# Substitutions at the interface between a minibinder and a head-to-tail connector complex protein

The binder covered a helical surface of its target, a head-to-tail connector complex protein. Alanine, leucine and methionine side chains made much of this surface nonpolar, with polar and charged residues alongside them.

Target sequence: MRITWVIEDHGSDEATAETADGAAEALAAGVRQAYRDYDTATVAHVMLNVVAPLRMQLVTDGRFEVERGRTWEARIGGIFVTLSPN

The starting design was a 67-residue minibinder with two helices joined by a loop.

Starting sequence: MRRRRRRRRRRREEERLRAEFVLLFLFYLDRFLSNFEKWEKRGLDDKDIFRAFRDAVRFFIEIFFDN

Predicted complex (target, then binder):
Amino acid sequence: MRITWVIEDHGSDEATAETADGAAEALAAGVRQAYRDYDTATVAHVMLNVVAPLRMQLVTDGRFEVERGRTWEARIGGIFVTLSPN
Amino acid sequence: MRRRRRRRRRRREEERLRAEFVLLFLFYLDRFLSNFEKWEKRGLDDKDIFRAFRDAVRFFIEIFFDN
Repeated sequence: MRITWVIEDHGSDEATAETADGAAEALAAGVRQAYRDYDTATVAHVMLNVVAPLRMQLVTDGRFEVERGRTWEARIGGIFVTLSPN
Repeated sequence: MRRRRRRRRRRREEERLRAEFVLLFLFYLDRFLSNFEKWEKRGLDDKDIFRAFRDAVRFFIEIFFDN
């Protein structure tokens, strides 16, 4: 499966994963990398308020849709995520 | 004096992060419980739902302790 994330005013990136859990890990790593030059409180806020809820949706609703061959999308706090079967 | 202000500010930031973490965790727990039946009805296995919650908790702990 393929995960793409778009961060408002920052850019986009993508990764491939075998599982929704792997895609959630890639999202977290990608967002940490994008915010690497920000202060600790800002990074913690984004990871807890935006990335964590996206990860939860990814491994539940996202996994369900992609296992059935459909694309799944979600947007929280300026981060837009797409999960696709390929 | 300056050292004391920096130390006090760092402690207050850590206390704020801990309070924010607890509020967010309780928020996620509430949302998880509210969505549990929906996910079961949709056909997700209970083990997968609980694993998602466990991994969310682990993620929250990692953020808190890594910062």

Each variant was made from, and compared with, the best design up to that point, called the parent. All structures and effects described here were predicted by a model, and none was tested experimentally.

## The first helix, the loop and peripheral positions

The first substitution was Y28Q, in helix 1, where the tyrosine lay against target A52 and P53. Introducing it left the predicted affinity about the same, and the parent was retained. The glutamine only grazed P53, suggesting that the ring's contacts contributed little in this background.

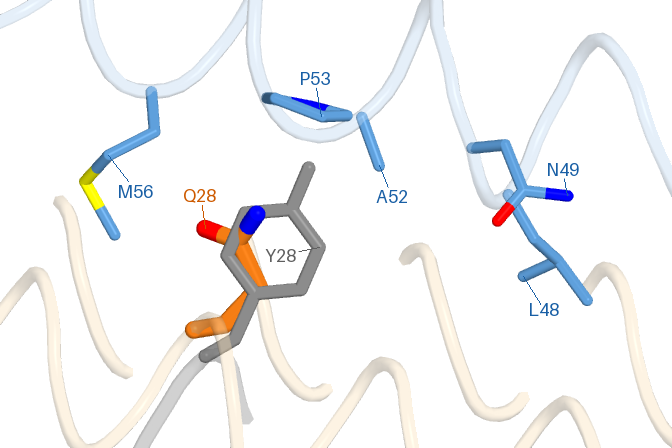
Y28Q is shown near target A52 and P53, with the old side chain gray, the new one orange and target residues blue. Each close-up shows one of several predicted models, with close polar atoms joined by dashes; a bond that most other predictions lack is treated as absent in the text.

L44Y replaced a loop leucine that rested on target T60 and F64. Relative to the parent, predicted binding deteriorated, and the variant was set aside. The tyrosine could not be placed reliably, so its contacts offered no explanation.

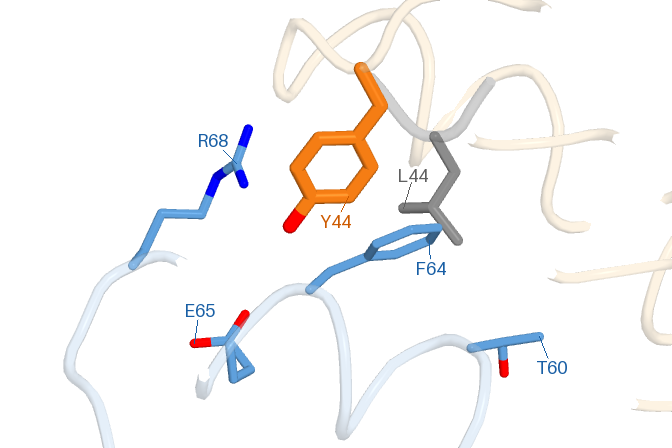
L44Y is shown with target T60, F64, E65 and R68.

E20K+A52D+D66T altered a helix 1 glutamate hydrogen-bonded to target H45 and two helix 2 residues: an alanine that brushed target M56, V59 and T60, and an aspartate that brushed target R32. The model expected binding to fall, and the parent stood. The bound arrangement was uncertain. A carboxylate beside largely nonpolar side chains may have been costly, but its effect was not isolated.

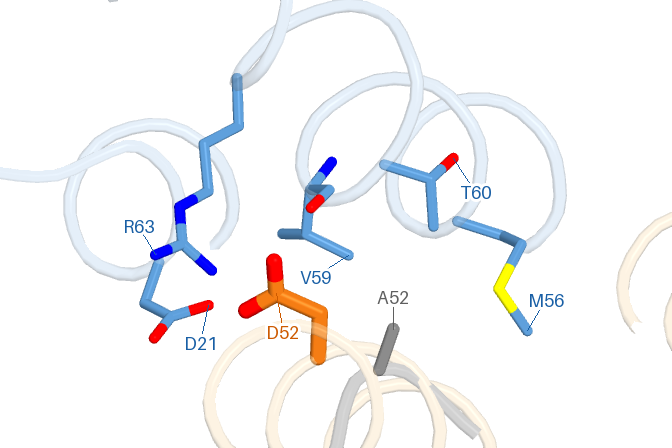
A52D is overlaid on the parent's pose near target M56, V59 and T60.

In F21L+G43A+F53H, binder F21 in helix 1 had no stable target contact, while G43 in the loop and F53 in helix 2 just reached target F64 and M56, respectively. Introducing the set lowered the predicted affinity, and it was dropped. No dependable structure emerged to show why.

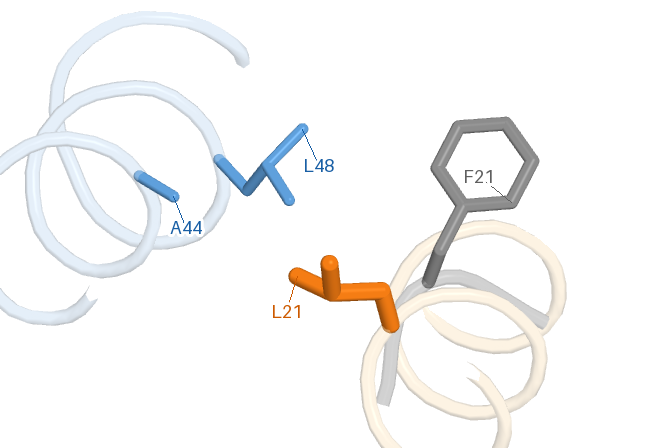
F21L is overlaid on the parent's pose beside target A44 and L48.

R42N shortened a helix 1 arginine that formed salt bridges with target D61 and E65 and leaned on F64. Predicted binding persisted essentially unchanged, and the arginine was kept. Asparagine preserved only the F64 contact, implying that the salt bridges gave little net benefit, as is common for charges exposed to water.

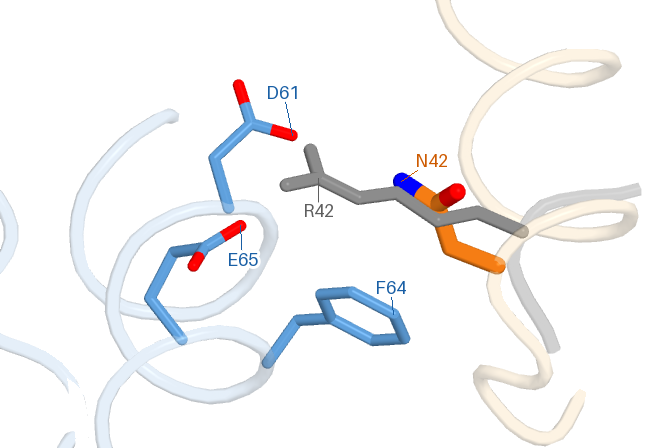
R42N is shown with target D61, F64 and E65.

L17N changed a helix 1 leucine with no persistent target contact. The model expected binding to fall, and the leucine stayed. The complex was poorly defined, leaving the cause open, although asparagine is generally less favorable in a helix than leucine.

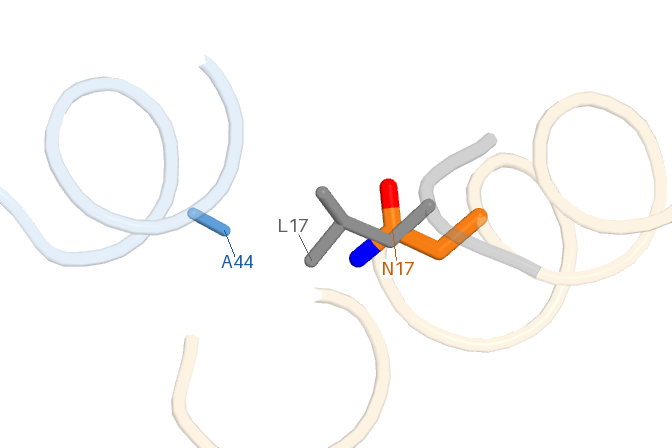
L17N is overlaid on the parent's pose near target A44.

Y28Q+W39Y+R42Y changed three helix 1 residues: the tyrosine on target A52 and P53, a tryptophan that covered target M56 and T60 and hydrogen-bonded to D61, and the arginine engaging target D61, F64 and E65. Introducing them lowered the predicted affinity, and none was kept. Their new contacts were uncertain. Since Y28Q alone had been tolerated, the loss probably involved position 39, position 42 or the combination.

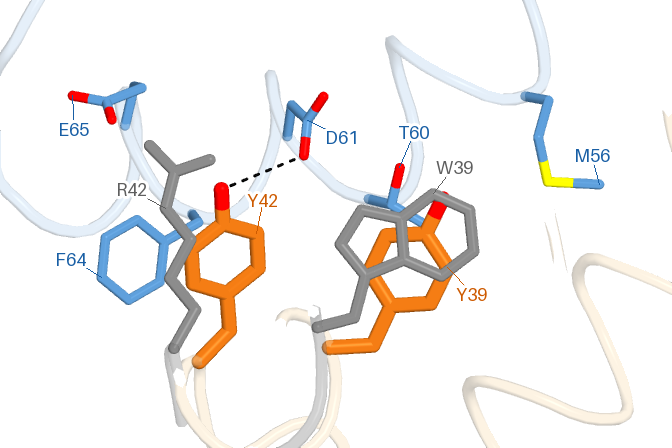
R42Y and W39Y are shown with target M56, T60, D61, F64 and E65.

## The second helix and the adjoining loop

R51H replaced a helix 2 arginine that formed a salt bridge with target D21 but also sat near the positive charge of target R63. Relative to the parent, predicted binding improved, and this variant became the new parent. Histidine lay against D21 and hydrogen-bonded to it. Binder D55 gained a salt bridge with target R55, although binder R58 also approached that like charge. The gain plausibly came from keeping a partner for D21 while easing repulsion from R63.

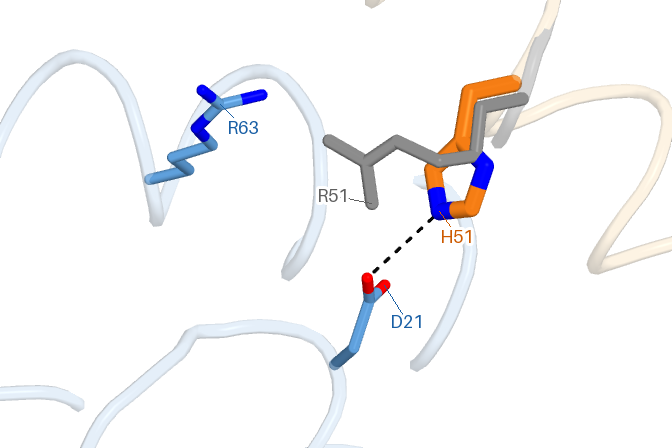
R51H is shown with target D21 and R63.

L44D+H51D+F59Y altered the loop leucine on target T60 and F64, the new histidine at target D21, and a helix 2 phenylalanine seated among target A28, M47, V51, A52 and R55. The model expected binding to fall steeply, and the variant was discarded. It yielded no reliable pose. Any of the changes could have contributed, by removing nonpolar contact, setting an acid beside D21 or burying a hydroxyl.

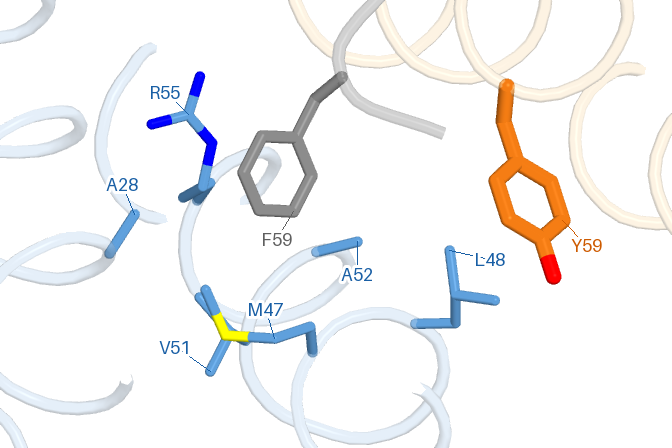
F59Y is overlaid on the parent's pose among target A28, M47, V51, A52 and R55.

L24S+L44Y+A52V involved a helix 1 leucine touching target L48, the same loop leucine, and the helix 2 alanine that only skimmed target V59 and T60. Introducing the three raised the predicted affinity, and all were carried forward. The serine hydrogen-bonded to target N49, the tyrosine met T60 and hydrogen-bonded to its backbone, and the valine settled against V59 and T60.

Elsewhere, binder L17, E20 and Y28 gained contacts with target A41, H45 and M56, respectively. Binder Y28 lost a hydrogen bond to the target backbone, and binder D48 and H51 lost some packing. Because L44Y alone had been unfavorable, its effect may have depended on the accompanying substitutions or on R51H, and no single change could be credited.

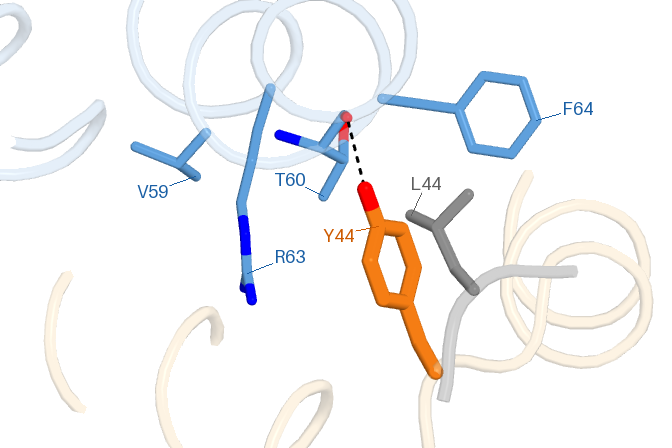
L44Y is shown with target V59, T60, R63 and F64.

## Aromatic contacts around target M56 and D61

W39Y reduced the size of the helix 1 aromatic that covered target M56 and T60 and, in this parent, hydrogen-bonded to T60. Predicted binding deteriorated sharply, so tryptophan was retained. Tyrosine still touched T60 but lost the hydrogen bond and the M56 contact, and binder R31 left target P53. The larger indole apparently supplied both nonpolar reach and a well-placed donor, which a phenol could not reproduce.

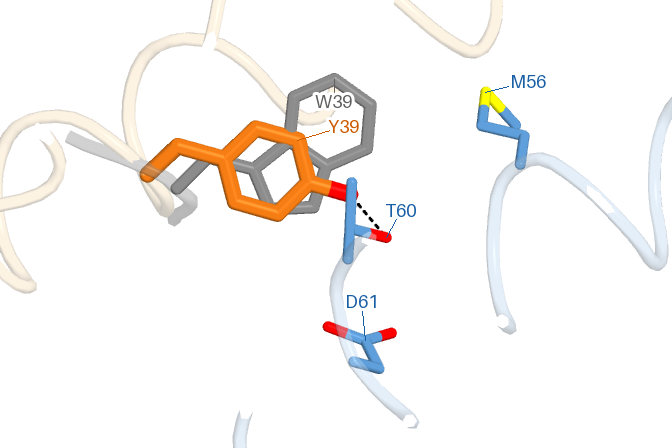
W39Y is shown with target M56, T60 and D61.

E20S+F32K+F59M replaced the glutamate bonded to target H45, a helix 1 phenylalanine on target M56, and the phenylalanine in the patch around target M47 and V51. The model expected a large fall in binding, and the parent stood. The complex could not be resolved with confidence, but removing two rings from largely nonpolar sites was a plausible cause.

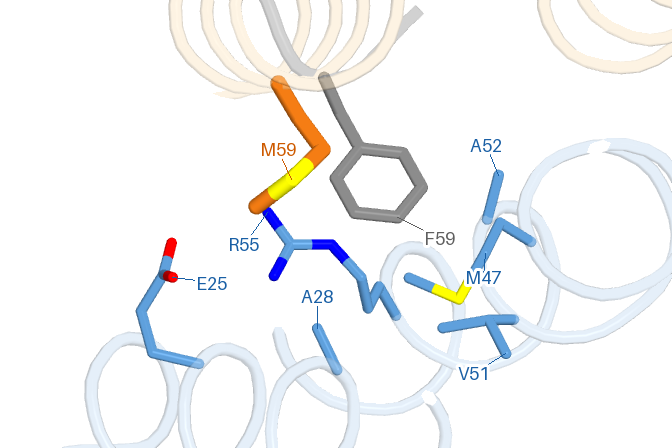
F59M is overlaid on the parent's pose among target A28, M47, V51, A52 and R55.

R42Y, now alone, replaced the arginine that paired with target D61 and rested on F64. Introducing it greatly raised the predicted affinity, making this variant the parent. Tyrosine hydrogen-bonded to D61 and lay against both D61 and F64, while binder R31 lost contact with target P53 and M56. The ring probably combined polar bonding with broader packing than arginine or asparagine offered. In hindsight, W39Y may have masked this benefit in Y28Q+W39Y+R42Y, though the parent also differed.

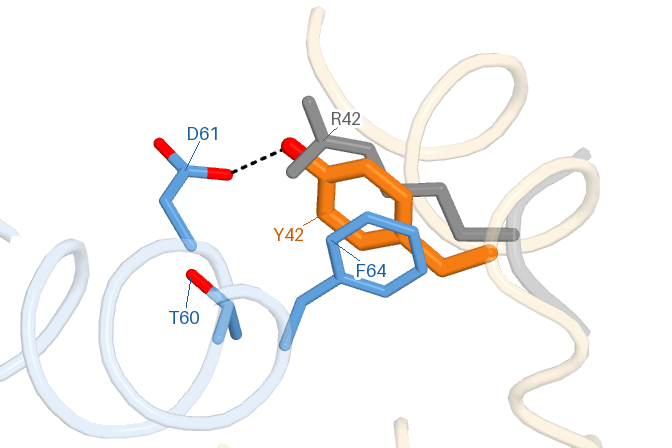
R42Y is shown with target T60, D61 and F64.

## The nonpolar face and its margins

F21V+F32L+D45S shrank two helix 1 phenylalanines, which in this parent contacted target L48 and M56, respectively, and changed a loop aspartate with no lasting target contact. Relative to the parent, predicted binding deteriorated severely, and the set was dropped. No trustworthy pose was obtained. The smaller side chains may have left nonpolar surface uncovered, although an effect on the loop was also possible.

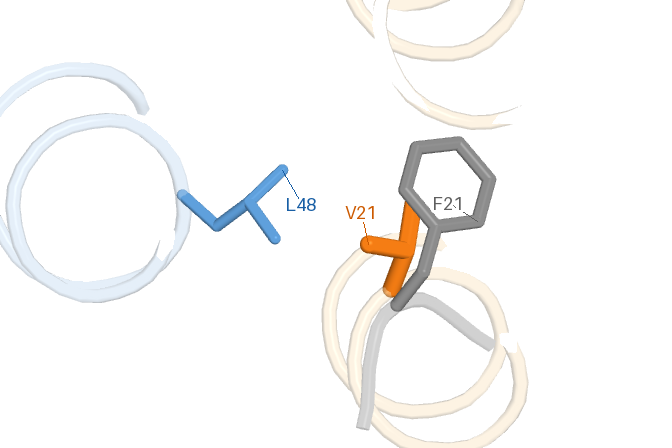
F21V is overlaid on the parent's pose beside target L48.

Y42F+D55H+F59L altered the tyrosine at target D61 and F64, a helix 2 aspartate near the like charge of target D21, and the phenylalanine on target A28, M47, V51, A52 and R55. The model expected binding to fall sharply, and the parent was kept. The new contacts were undetermined. Loss of the hydroxyl at position 42 or the ring at position 59 could have been responsible, but neither was separated from D55H.

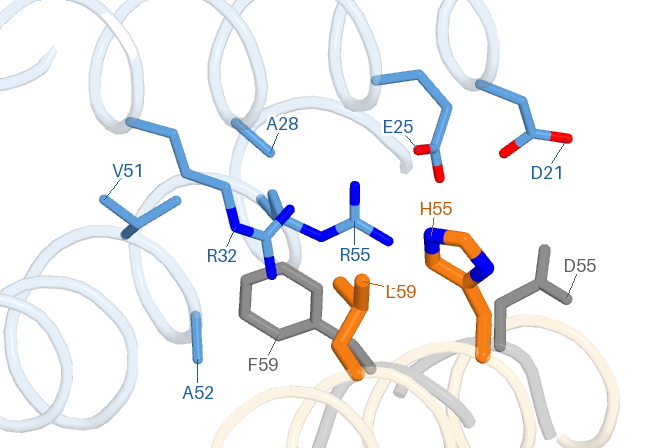
F59L and D55H are overlaid on the parent's pose near target D21, A28, V51 and R55.

A56I enlarged a helix 2 alanine that made no consistent target contact. Introducing it greatly lowered the predicted affinity, and alanine remained. Isoleucine made only glancing contact with target A52, R55 and M56. The neighboring binder D55 exchanged its proximity to target D21 for proximity to E25, another acid, and gained a salt bridge with target R55. These contacts did not explain so large a loss, though the branched side chain may have disturbed the seating of the helix.

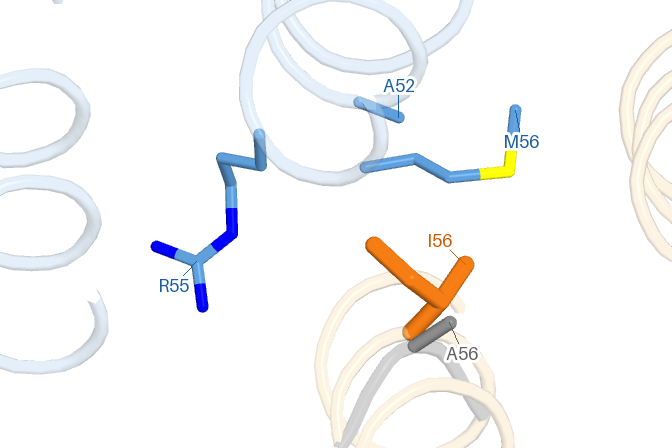
A56I is shown with target A52, R55 and M56.

L17I exchanged the helix 1 leucine, by now resting on target A41, for its isomer. Predicted binding persisted at about the parent's level, and the substitution was not adopted. Isoleucine made no sustained target contact, so touching A41 seemed dispensable. Taken with L17N, this suggested that nonpolar character or helix stability mattered more here.

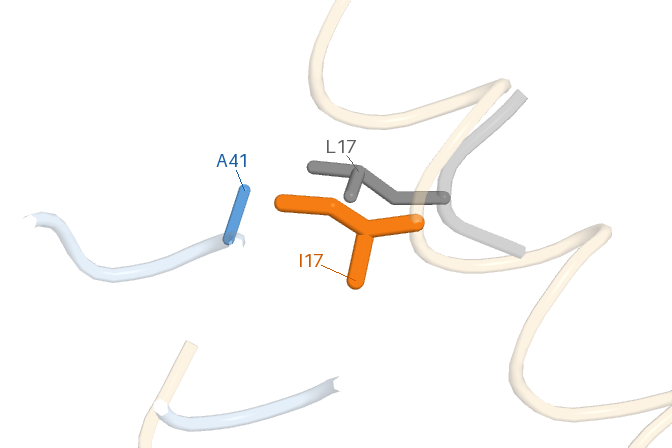
L17I is shown near target A41.

Y42N+D48E+N67D changed the tyrosine at target D61 and F64, a helix 2 aspartate paired with target R63, and the terminal asparagine on target T40. The model expected binding to fall steeply, and the variant was rejected. Binder E48 and D67 kept their predecessors' contacts, whereas N42 retained F64 but lost D61. Binder Y44 and H51 also lost hydrogen bonds to the target F64 backbone and D21, respectively, while binder R31 regained target M56. Y42N was thus the likeliest cause, although it was not isolated in this parent.

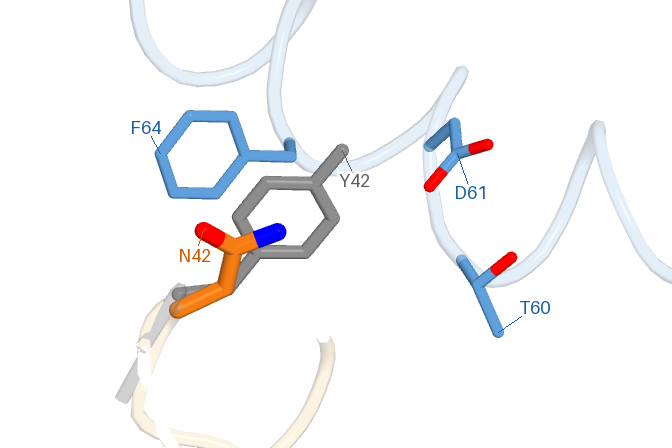
Y42N is shown with target T60, D61 and F64.

## The interface as a whole

The best design was L24S+R42Y+L44Y+R51H+A52V. Its interface was modelled with confidence, and its predicted binding was far better than that of the starting design.

Final sequence: MRRRRRRRRRRREEERLRAEFVLSFLFYLDRFLSNFEKWEKYGYDDKDIFHVFRDAVRFFIEIFFDN

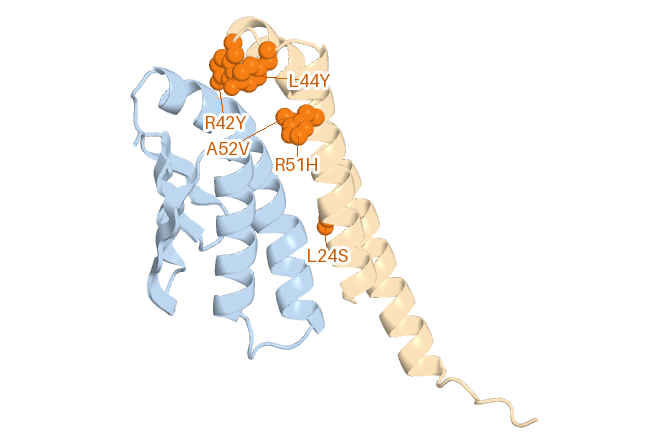
The final complex is shown with the target pale blue, the binder pale orange and the side chains that differ from the start as orange spheres.

The predictions favored a binder that covered the target's nonpolar face with large hydrophobic side chains: F21, F32 and W39 from helix 1, and F59, F60 and I63 from helix 2. The evidence was most direct for tryptophan at 39. Positions 21, 32 and 59 were changed only in combinations, all unfavorable, and the case for 60 and 63 rested on contacts alone.

Beside the target's acidic residues, the predictions favored hydrogen-bonding rings over arginine, with tyrosine at binder position 42 facing D61 and histidine at 51 facing D21. Serine at 24, tyrosine at 44 and valine at 52 were favored as a group, while position 28 tolerated glutamine and position 17 tolerated isoleucine. The changes to avoid, according to the model, were shrinking W39 or Y42, replacing the interface phenylalanines, placing asparagine at 17 and putting a bulky residue such as isoleucine at 56.